Designing a minibinder for ribosomal protein uL22

A lysine on a strand of the target stands out at this site: its backbone pairs with a strand of the binder, while its side chain meets the binder's first helix. The target is large ribosomal subunit protein uL22 from Mycoplasmopsis pulmonis, and the binder is an 85-residue minibinder.

Target sequence: MEVRALLKTVRVSSKKASLVANLFRHQSTANAISILKNTNKKSAPIFLKILNSAISNAVNNHGLDASKLYVSNVMVNEGPTLKRFQPHSQGRATRILKRTSHLSVMVSER

Starting design: SDFIPIRLFQEKGGKKRDLAILISKDIFEEDEDASEEEKNEYLKALFKSAVKDAVKEGFDEKFVKKILVKKFKKYFKNFKYSEDD

Predicted complex (target, then binder):
Amino acid sequence: MEVRALLKTVRVSSKKASLVANLFRHQSTANAISILKNTNKKSAPIFLKILNSAISNAVNNHGLDASKLYVSNVMVNEGPTLKRFQPHSQGRATRILKRTSHLSVMVSER
Amino acid sequence: SDFIPIRLFQEKGGKKRDLAILISKDIFEEDEDASEEEKNEYLKALFKSAVKDAVKEGFDEKFVKKILVKKFKKYFKNFKYSEDD
């Protein structure tokens, strides 16, 4: 049984978030929490909130044992790019692209 | 909480489907100067993406849209939704 939490459209680099995802994928939820709390990266606290949501759903909705839960997968995908126009002093509008990511955390019992 | 939690839960034929969709409350914090049109187009893209993900997980599309429209309208003043979408 796999329980999933998905954060849509967060303003973090998908490449940088993937590196953090690699640190806690396949770990017990206890170890994953410790890893994320001790990782000094922008996406680490974000992943921690997603992980806690997945754990809460697994325990409250499916009656799973929190002590047996592990991170079965972590996925990082590119999200939509926000297309912005910034006025320029020369009368030209500059197009700015702001990237987003979708972050998924899945938990299961081991 | 920094995120709007949207929980989709559906039981059909003895099978439970559970998906947590999280959306940032401050999605435009770094883009406060974006036009209302730019913000609305972004919210529409986000809405469609979230519906697509839920349907991939086996949820009924009408069920998902009903819940997501309610949440999006509650938290995003810029969100405009047409039933034709």

That lysine is target K8. The binder's second strand runs beside target R4 to K8, and an acidic binder loop faces target R11, R84 and K98. All structures here are computed models, and all binding outcomes are predicted from them rather than measured. Each variant makes one substitution in the working design, meaning the best design so far.

Q: What does L46H do in the binder's first helix?

A: The modelled interaction gets much weaker, so leucine stays. Binder L46 rests against target K8. The histidine variant cannot be placed reliably on the target, leaving its contacts unknown, but a polar ring may be a poor partner for the hydrocarbon part of that lysine.

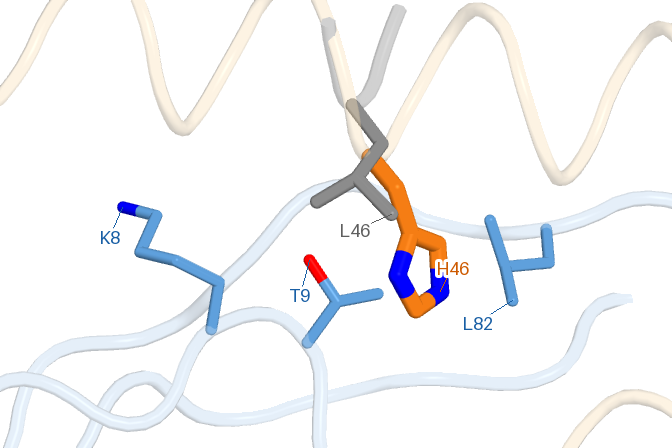
L46H is shown with the old side chain in gray, the new one in orange, and target K8, T9 and L82 in blue. These views use one predicted model apiece and draw its polar contacts as dashes; some don't hold up in repeat predictions, and the text doesn't count them.

Q: How does L19D fare in the binder's second strand?

A: It is predicted to be harmful and is dropped. Binder L19 lies against target R4. Aspartate might seem a natural partner for arginine, but no dependable complex emerges. The loss of nonpolar surface and aspartate's low preference for strands are plausible causes.

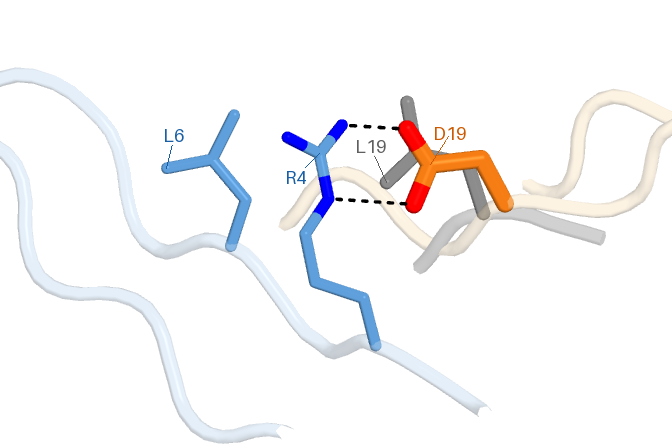
L19D is shown with target R4 and L6.

Q: What happens with L22P, further along that strand?

A: The modelled interaction becomes far weaker, and the working design is unchanged. Binder L22 makes backbone hydrogen bonds with target L6 and K8, and its side chain touches target L7 and I50. With proline, the binder's position is uncertain. Proline has no backbone NH to donate, so it probably disrupts the strand pairing.

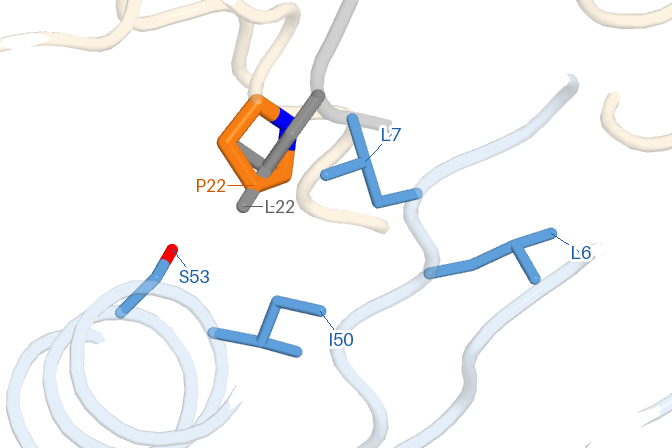
L22P is shown with target L6, L7, I50 and S53.

Q: What about F3N, in the binder's first strand?

A: It is predicted to be harmless, but brings no gain and is not kept. Binder F3 sits against target L7 and K49, which asparagine only grazes. Elsewhere, binder S24 gains contacts with target K8 and V10, and binder I27 with target L82, while binder D31 loses its salt bridge to target R11. These shifts may offset one another.

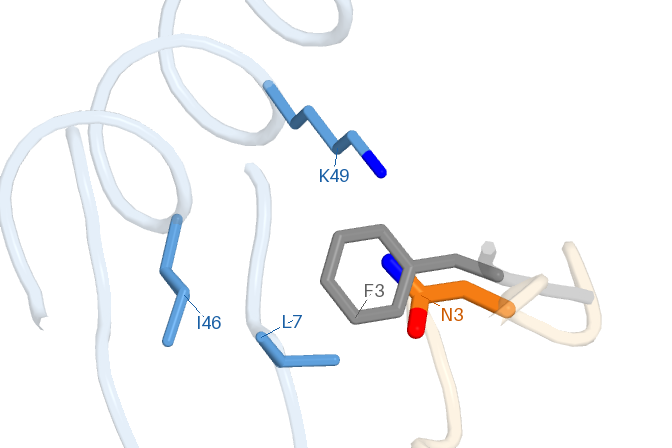
F3N is shown with target L7, I46 and K49.

Q: How does L22W fare in the second strand?

A: The modelled interaction gets stronger, and W22 enters the working design. Tryptophan keeps leucine's backbone pairing and its contacts with target L7 and I50. It also reaches K49 and S53 on the target helix, hydrogen bonding to the serine. A broad ring with an NH donor seems to suit this partly polar space between strand and helix. Binder L19, I23 and I27 also gain contacts along the target strand, although binder D31 gives up its salt bridge to target R11.

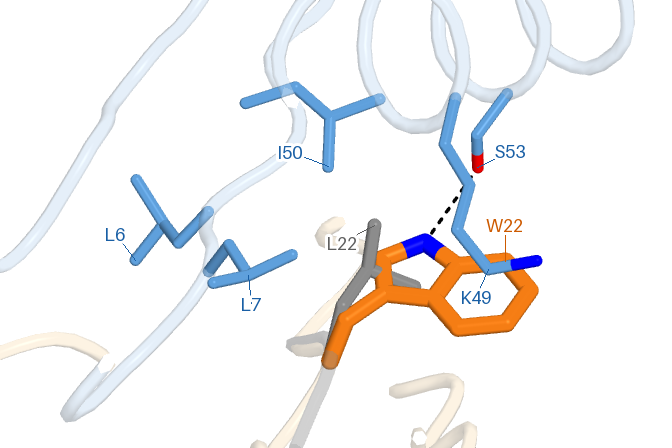
L22W is shown with target L6, L7, K49, I50 and S53.

Q: What does F3R do in the first strand?

A: This substitution is predicted to be very harmful, so F3 remains. The phenylalanine touches target L7 and K49, whereas the arginine variant has no trustworthy placement. Since asparagine is tolerated, albeit before W22 is added, a positive charge near target K49 is a likelier cause than loss of the ring alone.

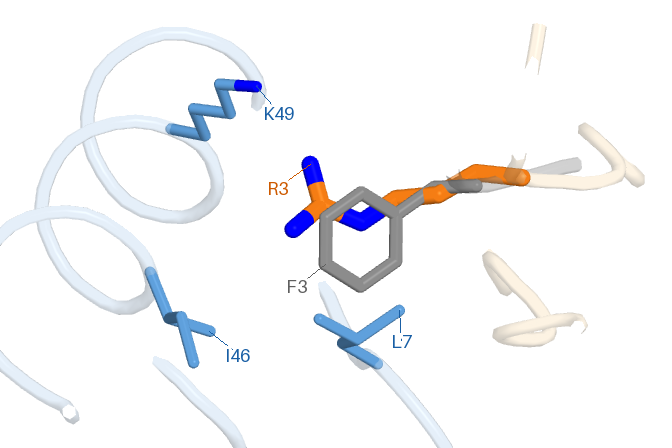
F3R is shown with target L7, I46 and K49.

Q: What follows from L19Y in the second strand?

A: The modelled interaction gets much weaker, and the variant is set aside. Binder L19 now lies against both target R4 and L6. Tyrosine gives no reliable complex to inspect. Together with the aspartate result, this suggests that the position prefers a nonpolar side chain of moderate size.

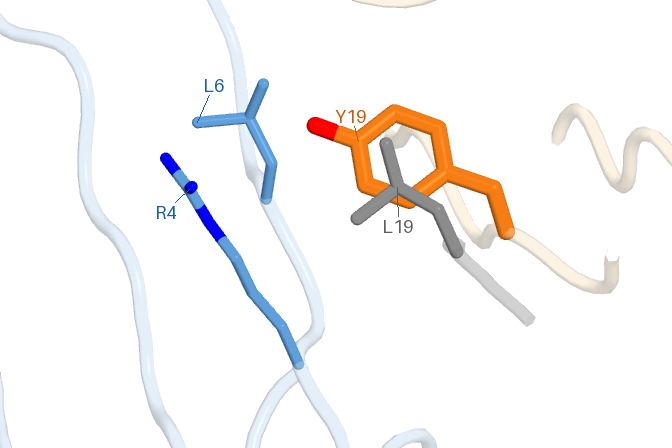
L19Y is shown with target R4 and L6.

Q: How does A34L fare in the binder's acidic loop?

A: The modelled interaction stays about level, and alanine is retained. Binder A34 only brushes target R84, and leucine finds no lasting partner, so its extra surface appears to go unused. Nearby, binder I27 gains a backbone hydrogen bond to target R11 and binder D33 meets target F85, while binder E30 loses its salt bridge to target R11.

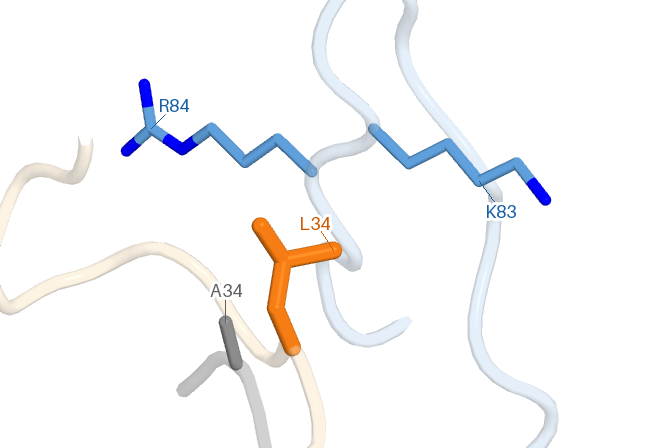
A34L is shown with target K83 and R84.

Q: What happens with R7Q in the first strand?

A: It is predicted to be helpful, and Q7 joins W22 in the working design. Binder R7 hydrogen bonds to target N61, while glutamine bonds to target N57, a turn earlier on the same helix. A shorter, neutral amide may sit more comfortably against this positively charged target, though the exchange of partners alone does not explain the gain.

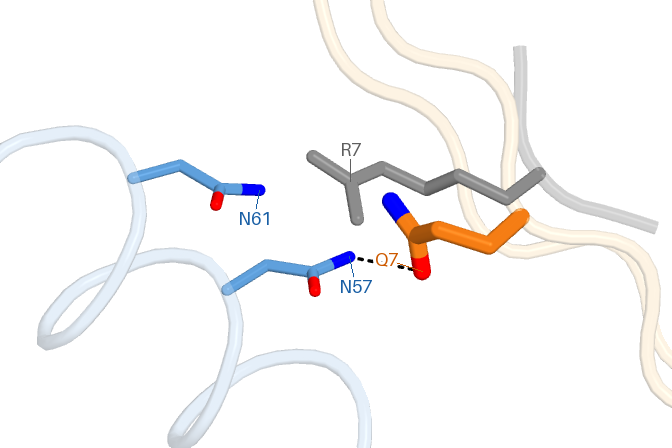
R7Q is shown with target N57 and N61.

Q: What does S24A do in the second strand?

A: It makes the modelled interaction far weaker, so serine stays. Binder S24 extends the strand pairing through a backbone hydrogen bond with target K8. Alanine could in principle make the same bond, yet the variant cannot be positioned with confidence. The serine hydroxyl may therefore help hold this end of the strand in place.

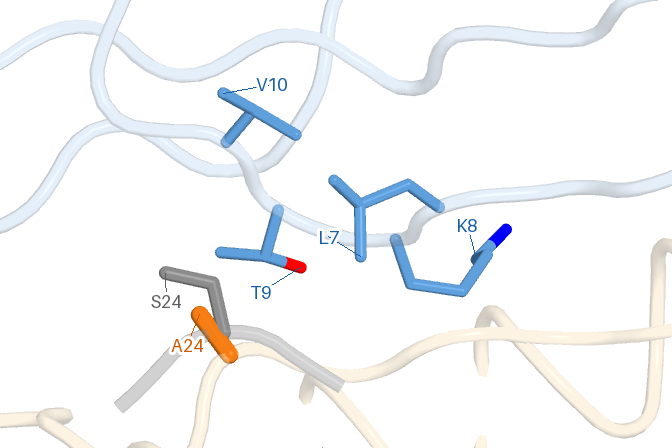
S24A is shown with target L7, K8, T9 and V10.

Q: What about W22L, in the same strand?

A: The modelled interaction gets weaker, and tryptophan is kept. Leucine preserves the backbone pairing and the contacts with target L7 and I50, but no longer reaches target K49 or S53. Binder S24 also loses its backbone bond with target K8. The predicted advantage of the larger ring thus holds with Q7 present.

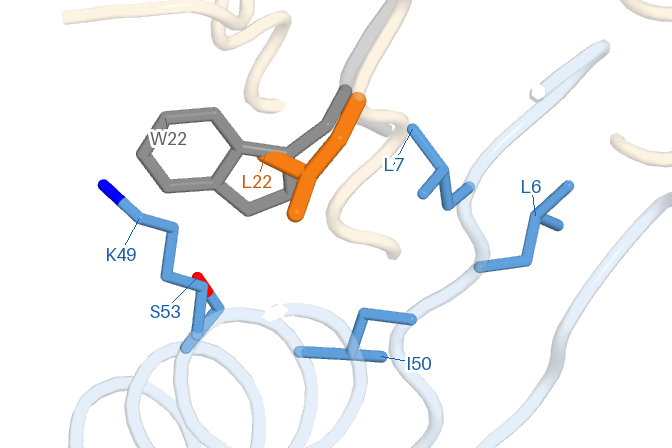
W22L is shown with target L6, L7, K49, I50 and S53.

Q: How does D26E fare in the acidic loop?

A: It is predicted to make little difference and is not carried forward. Binder D26 has no persistent contact with the target. The longer glutamate touches target R11 without forming a salt bridge, which may be why the added reach counts for so little.

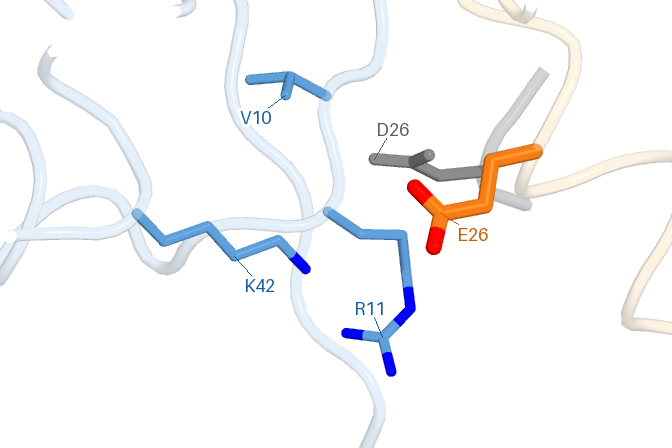
D26E is shown with target V10, R11 and K42.

Q: What does E30D do in the same loop?

A: The modelled interaction gets stronger, so D30 is carried forward with Q7 and W22. Binder E30 lies against target R11 and forms a salt bridge with it, and aspartate keeps only the salt bridge. Binder D31 gains a salt bridge to target K98, while binder I27 loses contact with target L82. The shorter side chain may let the loop line up its charges better.

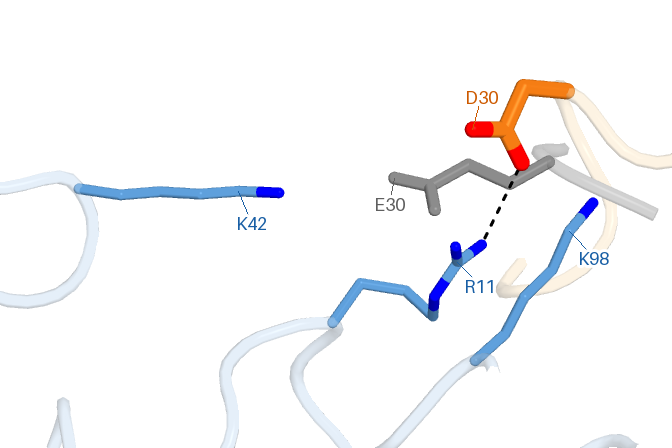
E30D is shown with target R11, K42 and K98.

Q: What happens with L46F in the first helix?

A: It is predicted to be very harmful, and leucine remains. Binder L46 rests on target K8, whereas phenylalanine meets target T9 and L82 instead. Binder D33 and Y42 gain contacts, but binder I23 comes away from target K8, binder F28 leaves target L82, and binder I27 loses its backbone bond to target R11. As with histidine, a ring seems unable to take over leucine's fit against the lysine.

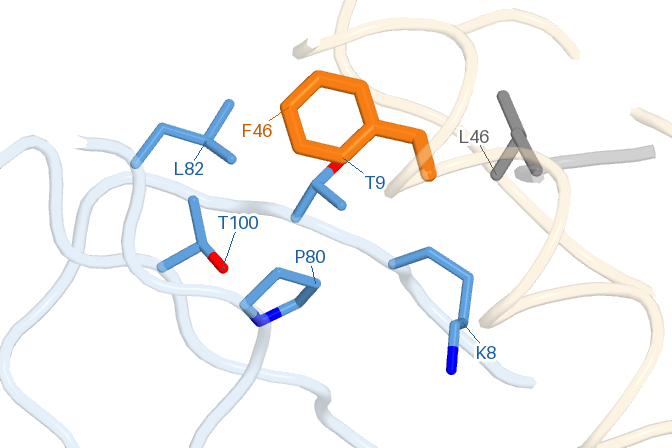
L46F is shown with target K8, T9, P80, L82 and T100.

Q: What follows from W22A in the second strand?

A: The modelled interaction gets much weaker, so W22 stays. Alanine keeps the backbone pairing and touches target L7, but loses target K49, I50 and S53. In the loop, binder I27 parts from target R11, while binder D30 gains a backbone bond to target K98. The order of tryptophan, then leucine, then alanine suggests that reaching the target helix matters even when the pairing is intact.

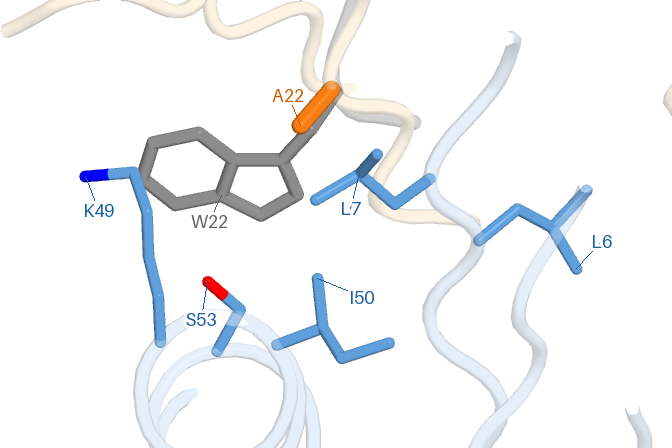
W22A is shown with target L6, L7, K49, I50 and S53.

Q: How does A20L fare in that strand?

A: It is predicted to be harmful and is not adopted. Binder A20 touches target A5 and pairs with the backbone of target L6. Leucine does both and also reaches target S53, but binder D18 loses contact with target N57, and binder W22 with target I50. The added bulk probably nudges these neighbors away from the helix.

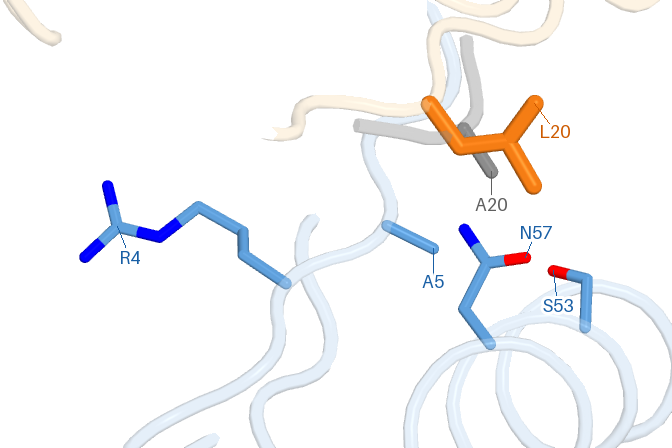
A20L is shown with target R4, A5, S53 and N57.

The best design of the series carries R7Q, L22W and E30D. Its modelled interaction is much stronger than that of the starting design, and its interface is predicted with confidence.

Final design: SDFIPIQLFQEKGGKKRDLAIWISKDIFEDDEDASEEEKNEYLKALFKSAVKDAVKEGFDEKFVKKILVKKFKKYFKNFKYSEDD

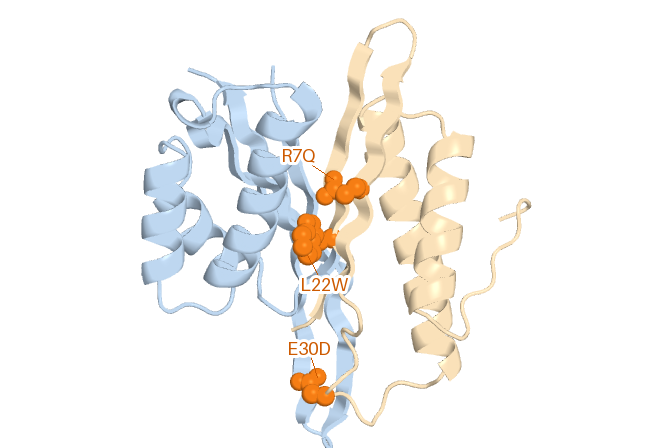
The whole final complex is shown with the target in pale blue, the binder in pale orange, and the side chains that differ from the start as orange spheres.

For this target, the predictions favor a binder strand that pairs with the backbone of target L6 and K8. Along it they favor leucine at binder position 19, a small alanine at 20, serine at 24, and tryptophan at 22 to span from target L7 to K49, I50 and S53. Leucine at binder position 46 covers the side chain of target K8, which also meets binder S49 and D53.

Around this core, the models prefer a neutral amide at binder position 7, facing target N57, and a short acidic side chain at 30, facing target R11. Binder D31, E38 and E57 pair with other basic target residues, though no variant tests them. The predictions argue against proline or a smaller side chain at binder position 22, aspartate or tyrosine at 19, extra bulk at 20, alanine at 24, arginine at 3, and histidine or phenylalanine at 46.